# Mutating a minibinder against ribosome-binding factor A

Target, ribosome-binding factor A from the Parcubacteria group: MDEKRIQRIQNTIQNELGRIIQEEFDIPPKTLISITKVEISPDKQNANIYVSIFPDEKRDHTIDLLKKGAGYLKSFLEKRIRMHPIPKLHFTYDKTIAQTSRVYALMKHRDTKKSNA

Starting binder, 92 residues: SEEPFETPEQLLKIFEVKLKNFAELEKLGDGDSEPQLKYFAQELEQIKEILSDEEAEYFKNNVEELIEEIFKKEEIPEEFADIVKKVFKLDN

This is the structural model for those sequences.
């Protein structure tokens, strides 16, 4: 499969599913669910959906809700894109983003620019 | 004194990654950017509802800086900068 075509499919899923989650999913209050990456299998039957969840303390509960709702979310995705088959959705949190935020919170004085750039 | 606006650095990192990915996809040249812009705007509205006014101002300023750095003040796409201004300029 052409790498550019795979990237476009993954981007389409990311943007449409990201909007579906905000529009159709019962998101916990004061919580952001952001899709950061989509990896689709070569046979297009499975997609890994990497999410970041803010604030971090809501992560585990929110991931569990997404996993339980994966079939529901897939049904909306089927209405929005003309891909066949629509892949099975596997939700995973994006560990790299979560690690960064705790370091910056502890370094409270980094919120100003120190150079005159 | 107490620092009342702990920076939401996780949110800034999320948007940095997403803006860089968008910039790479624009290099492909024939994609429709409207879905990305719609998703971007919807996430900003949710973030505005989550953050305090002080946190939102900090986030807005840093996202504007990220857009300028990633696009190096090129005009593509000014729509992201305009969306940030629109979402965070209006108070309820």
């Amino acid at each position: 499969m052409d790498e550019k075509r795979i990237q476009r499919i993954q981007n389409t899923i990311q943007n449409e599913l990201g909007r579906i989650i905000q529009e159709e999913f019962d998101i916990p209050p004061k919580t952001l669910i952001s899709i950061t990456k989509v990896e689709i299998s070569p046979d297009k039957q499975n997609a890994n959906i990497y999410v970041s969840i803010f604030p971090d303390e809501k992560r585990d509960h929110t991931i569990d809700l997404l996993k339980k709702g994966a079939g529901y979310l897939k049904s909306f995705l089927e209405k929005r894109i003309r891909m066949h088959p629509i892949p099975k959705l596997h939700f995973t949190y994006d560990k790299t983003i979560a690690q960064t935020s705790r370091v910056y919170a502890l370094m409270k004085h980094r919120d100003t620019k120190k150079s005159n750039a | 004194s107490e620092e009342p606006f702990e920076t939401p650095e996780q949110l800034l990192k999320i948007f940095e990654v997403k803006l860089k990915n968008f910039a790479e996809l624009e290099k492909l040249g024939d994609g429709d950017s409207e879905p990305q812009l719609k998703y971007f705007a919807q996430e900003l509205e949710q973030i505005k509802e989550i953050l305090s006014d002080e946190e939102a101002e900090y986030f807005k300023n840093n996202v504007e800086e990220l857009i300028e750095e990633i696009f190096k003040k090129e005009e593509i796409p000014e729509e992201f900068a305009d969306i940030v201004k629109k979402v965070f300029k209006l108070d309820n």

The target site combined a strand surface, including Leu32, Ser34, Ser52 and Phe54, with neighbouring loops and helices bearing Arg8, Asn15, Arg19 and Ile97. The binder met it with its first two helices. All structures were computed, and each mutation's effect was inferred from those models rather than measured. Every mutation was made in the binder, on the best design so far, called the current lead.

## Step 1: Q10R and P35K

Binder Gln10 packed on target Phe54, while Pro35 grazed target Asn15, Glu16 and Arg19. In the models, Q10R with P35K appeared to compromise binding severely. The pose shifted, and Arg10 formed a salt bridge with target Asp56. However, Lys35 sat near target Arg19, and repulsion between these positive charges may have contributed to the loss.

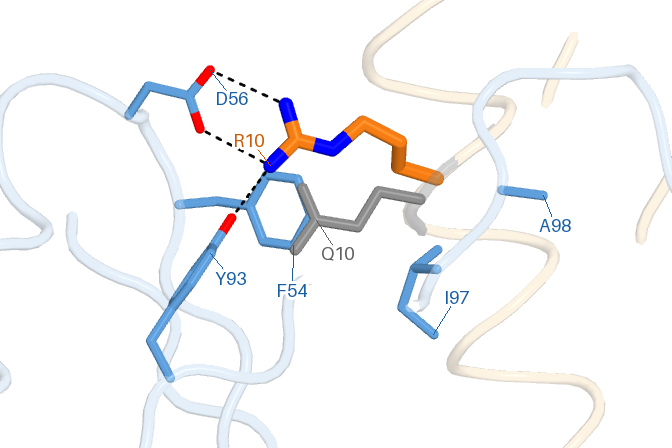
Q10R (old side chain gray, new orange) near target Phe54, Asp56 and Tyr93 (blue), with the old binder overlaid on the new pose. In every panel, a dashed line is a polar contact in that particular model; only those that persist from model to model count as bonds in the text.

## Step 2: L11A and L51V

The binder was altered at Leu11, which rested on target Phe54, and Leu51, which had no steady target contact. Its predicted grip loosened greatly. Neither new residue held the target, and the pose moved. Alanine was probably too short to reach the phenylalanine ring.

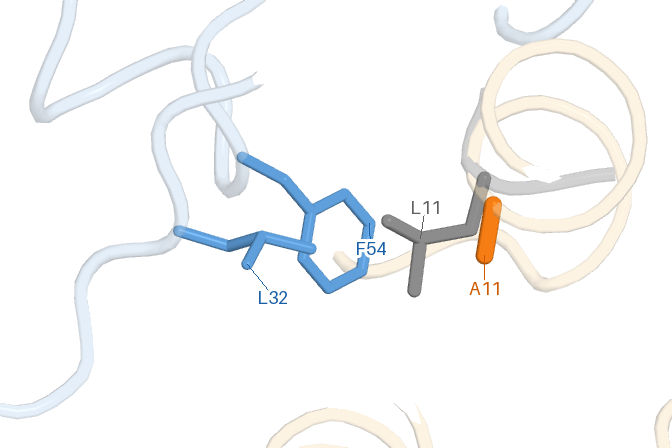
L11A beside target Leu32 and Phe54.

## Step 3: L11W, L28E and D30S

Besides Leu11, this step replaced binder Leu28, which lay against target Lys4 and Arg8, and Asp30, which formed a salt bridge with that arginine. The variant was predicted to fall far short of the current lead. No reliable pose emerged. Tryptophan's bulk or the disturbed contacts around target Arg8 could each have been responsible.

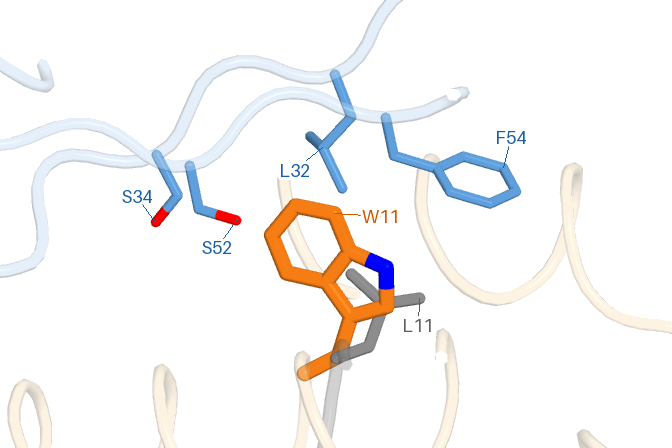
L11W with target Leu32, Ser34, Ser52 and Phe54.

## Step 4: E9Y and Q42E

Binder Glu9 touched target Tyr104, and Gln42 hydrogen-bonded to target Arg19 and Gln22. Predicted binding deteriorated after these mutations. Tyr9 kept the Tyr104 contact, but Glu42 only brushed Gln22. The lost hydrogen bonds seemed the likelier cause, since glutamate formed no compensating salt bridge with Arg19.

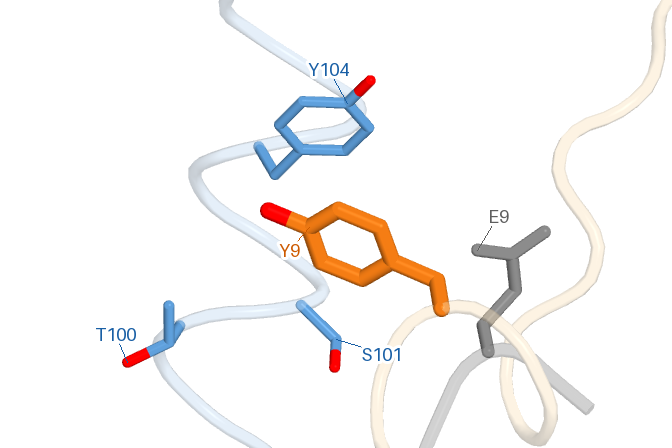
E9Y near target Thr100, Ser101 and Tyr104.

## Step 5: E6W, Q10N and I14Q

Binder Glu6 paired with target Lys108, Gln10 touched target Phe54, and Ile14 packed on target Ser52 and Ile97. The mutations weakened modelled binding sharply and left no dependable pose. Removing a salt bridge while making a hydrophobic contact polar was plausibly costly, though the effects could not be separated.

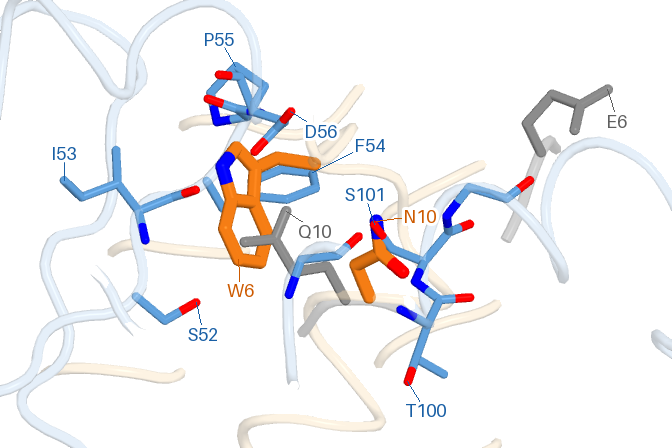
E6W and Q10N near target Phe54, Asp56 and Ser101, with the variant overlaid on the earlier pose.

## Step 6: I14L and Q46R

Binder Ile14 lay on target Ser52 and Ile97, whereas Gln46 scarcely reached target Gln22 and Leu32. By computation, I14L with Q46R appeared to boost binding, and both were carried forward in the current lead.

In a shifted pose, Leu14 packed on target Leu32 and Ser34. Arg46 lay along target Ile27 and Leu32 and hydrogen-bonded to the Thr31 backbone, a role suited to its long chain and polar tip. Binder Asn21 also engaged target Asn11 and Gln14, while binder Lys38 left the like-charged target Arg19. Either mutation could have driven the gain.

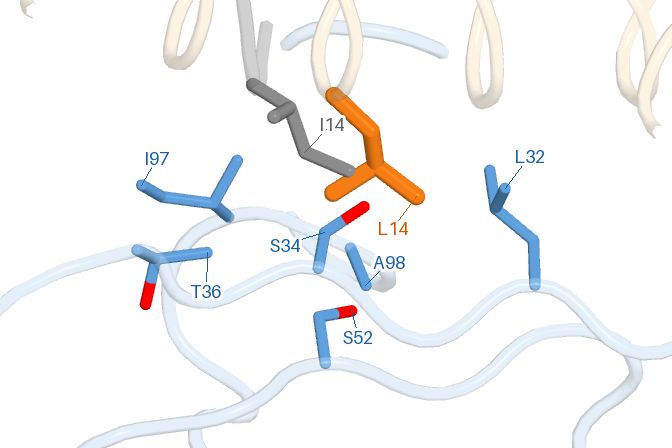
I14L among target Leu32, Ser34, Ser52 and Ile97.

## Step 7: R46K and E49T

The binder was changed at Arg46, which bonded to the target Thr31 backbone, and Glu49, which skimmed target Lys30. Its expected hold slackened drastically, and the model found no convincing pose. Lysine preserved the charge, so arginine's reach and broad hydrogen-bonding group may have mattered, although E49T could also have contributed.

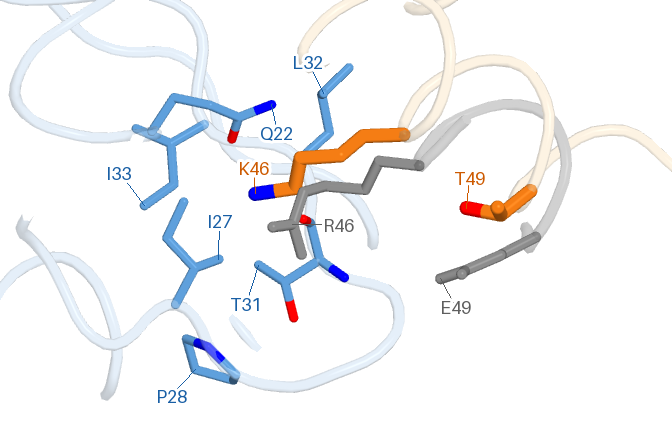
R46K and E49T near target Ile27, Thr31 and Leu32, with the variant overlaid on the earlier pose.

## Step 8: Q10N and L28T

Binder Gln10 contacted target Phe54, and Leu28 leaned on target Arg8. The binder bearing these mutations underperformed the current lead by a wide predicted margin. Its placement was uncertain. Both replacements were smaller and may have fallen short of their partners.

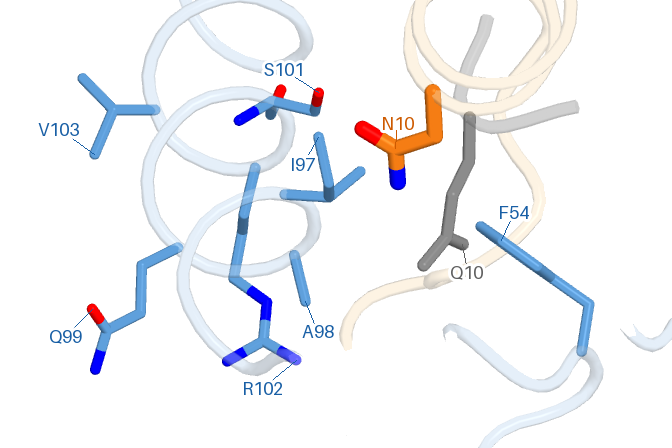
Q10N near target Phe54, Ile97 and Ser101.

## Step 9: P4W and E69D

Neither binder Pro4, in a loop, nor Glu69, in the third helix, touched the target consistently. Computed binding remained comparable, and the mutations were not kept. Trp4 reached target Arg102 and Ala105, while Asp69 stayed clear. Added packing at this edge apparently offered little.

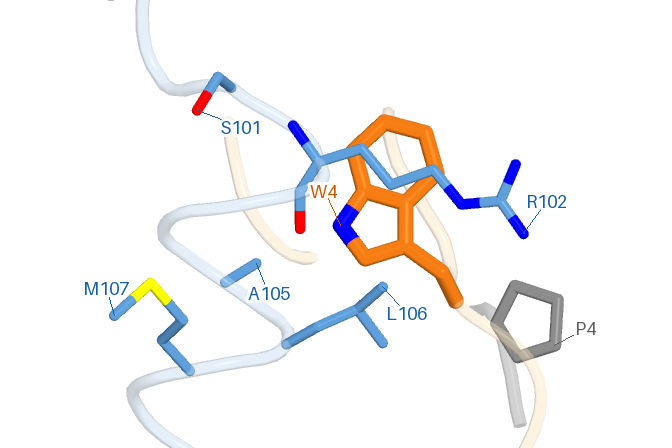
P4W beside target Arg102 and Ala105.

## Step 10: P4V and L14S

Binder Pro4 had no stable partner, whereas Leu14 covered target Leu32 and Ser34. The pair greatly weakened predicted binding, and no trustworthy pose remained. Since position 4 had tolerated tryptophan, suspicion fell on Ser14, probably too small and polar to cover the strand surface.

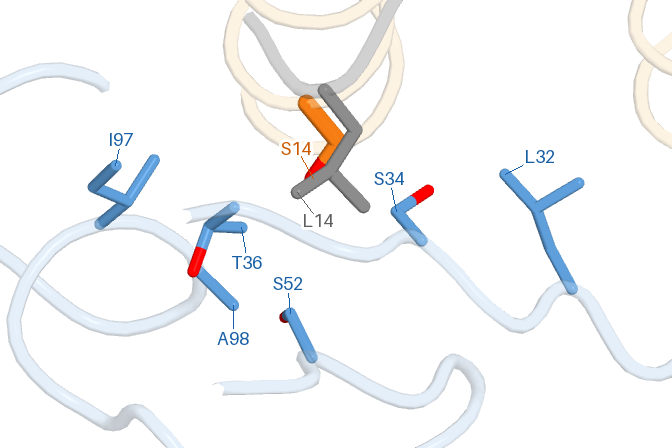
L14S near target Leu32, Ser34 and Ser52, with the variant overlaid on the earlier pose.

## Step 11: E2Q and L11K

Binder Glu2 made no lasting target contact, and Leu11 sat on target Phe54. According to the models, E2Q with L11K appeared to impair binding. Lys11 still touched Phe54, but the pose shifted and binder Asn21 lost target Asn11 and Gln14. A charged tip probably suited this hydrophobic patch poorly.

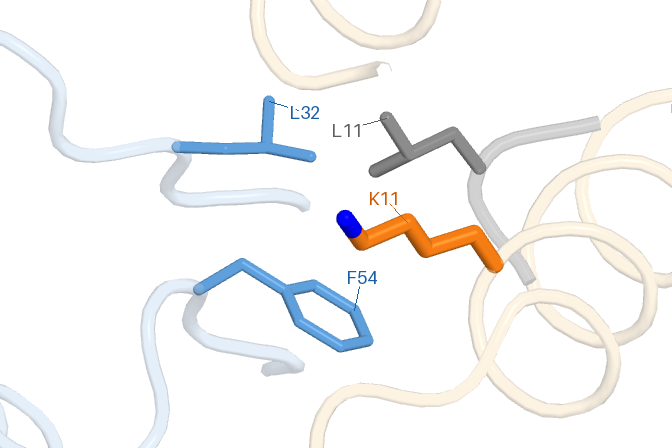
L11K beside target Leu32 and Phe54.

## Step 12: E9F, Y39I and R46Y

The binder was altered at Glu9, now without a steady partner; Tyr39, on target Gly18, Arg19 and Gln22; and Arg46, on target Ile27, Thr31 and Leu32. Its predicted grip stayed much as it was, and the current lead was retained.

The pose changed, with Phe9 packing on target Ser101 and Tyr104 and Ile39 keeping only Gln22. Tyr46 hydrogen-bonded to the target Lys30 backbone. Gains may have offset losses, with tyrosine serving as another long side chain able to bond to the backbone here.

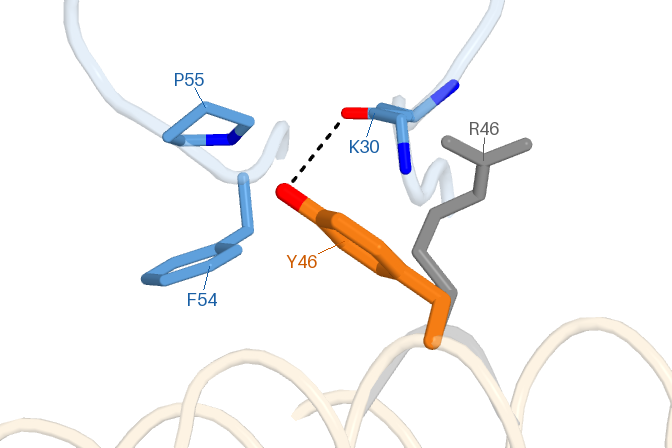
R46Y near target Lys30, Phe54 and Pro55, with the old binder overlaid on the new pose.

## Step 13: L14M and I50F

Binder Leu14 rested on target Leu32 and Ser34, and Ile50 on target Lys30 and Phe54. The variant fared far worse than the current lead in the predictions. Met14 reached target Leu32, Ser52, Phe54 and Ile97, and Phe50 added Leu32, so local contacts did not explain the result. The pose did shift, separating binder Asn21 from target Asn11 and Gln14.

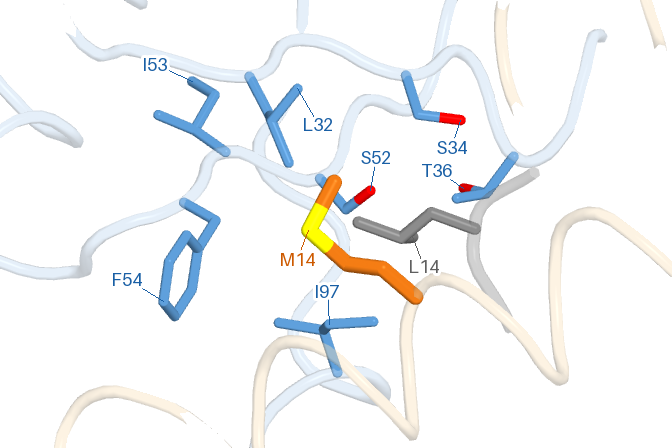
L14M among target Leu32, Ser52, Phe54 and Ile97.

## Step 14: L11F, E16K and E43F

Binder Leu11 packed on target Phe54, Glu16 had no regular contact, and Glu43 hydrogen-bonded to target Gln22. Modelled binding improved, and all three mutations entered the current lead.

Phe11 spanned target Leu32 and Phe54, Phe43 covered target Leu32 and Ser34, and Lys16 stayed off the interface. The flat, nonpolar rings probably buried the strand surface more fully, though no mutation was tested alone.

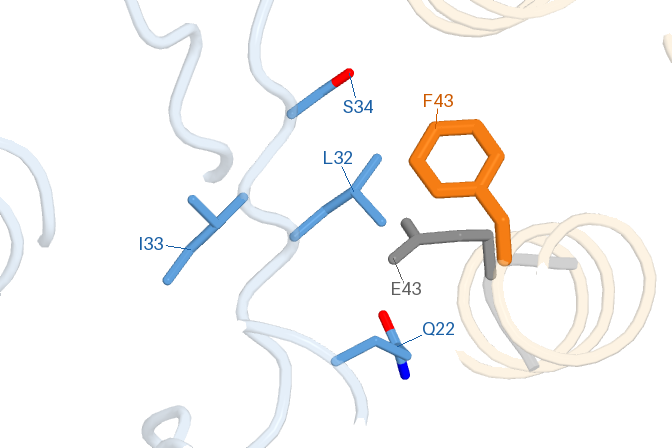
E43F with target Gln22, Leu32 and Ser34.

## Step 15: K18I, L25D and R46P

Binder Lys18 hydrogen-bonded to target Ser34, Leu25 packed on target Asn11, Thr12 and Asn15, and Arg46 held target Thr31 and Leu32. These mutations weakened expected binding severely, leaving the pose unresolved. Any could have done harm: isoleucine lacks a hydrogen-bonding side chain, aspartate is costly to bury, and proline disrupts helices.

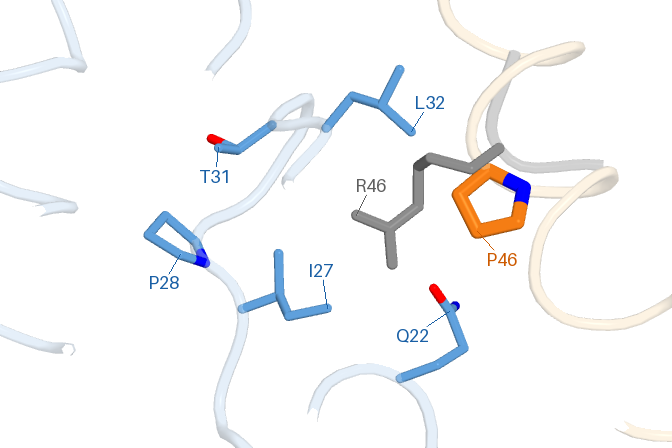
R46P near target Ile27, Thr31 and Leu32, with the variant overlaid on the earlier pose.

## Step 16: F5S, Q36K and I47V

Binder Phe5 had no persistent target contact, Gln36 hydrogen-bonded to target Asn15, and Ile47 packed on target Leu32. In the computed complex, the mutations appeared to compromise binding. Ser5 stayed clear, while Lys36 and Val47 only grazed the former partners. The missing hydrogen bond and thinner packing were likely causes.

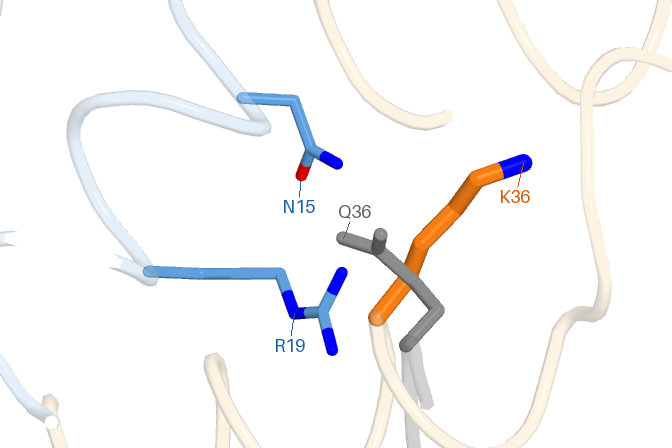
Q36K near target Asn15 and Arg19.

## What this target wants from a binder

The best design came from step 14 and carried L11F, I14L, E16K, E43F and Q46R. It was predicted to bind far better than the start, with a confidently modelled interface.

Final binder: SEEPFETPEQFLKLFKVKLKNFAELEKLGDGDSEPQLKYFAQFLERIKEILSDEEAEYFKNNVEELIEEIFKKEEIPEEFADIVKKVFKLDN

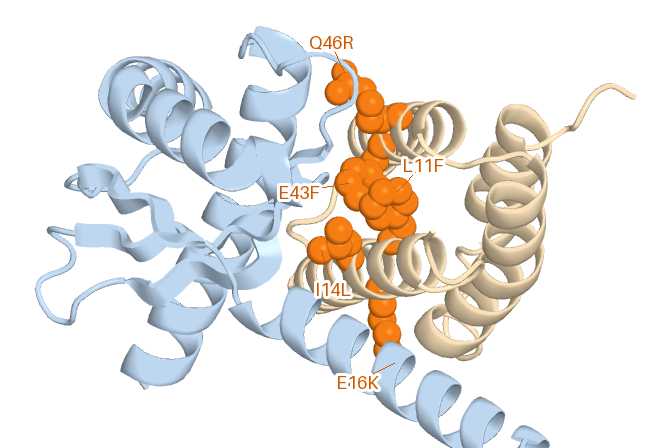
The final complex, with the target pale blue, the binder pale orange and side chains differing from the start as orange spheres.

The predictions favored hydrophobic cover over the target's strand surface around Leu32, Ser34, Ser52 and Phe54. The binder supplied this with phenylalanine at 11 and 43, leucine at 14, and isoleucine at 47 and 50. Position 46 suited a long side chain able to hydrogen-bond to the target backbone, with arginine in the best design.

Around this core, the models favored keeping the binder's hydrogen bonds from Lys18 to target Ser34, Asn21 to the target Asn11 backbone, and Gln36 to target Asn15. Binder Leu25 and Tyr39 packed on the helical flank, Gln10 touched target Ile97 and Ser101, and Leu28 and Asp30 held target Arg8.

The predictions disfavored variants with small or polar residues at 11 or 14, replacements at 10 or 28, proline at 46, or added positive charge near target Arg19. Extra bulk was no guarantee, as variants with Trp11, or Met14 and Phe50, fared poorly. Because mutations always came in groups, these preferences remained inferences.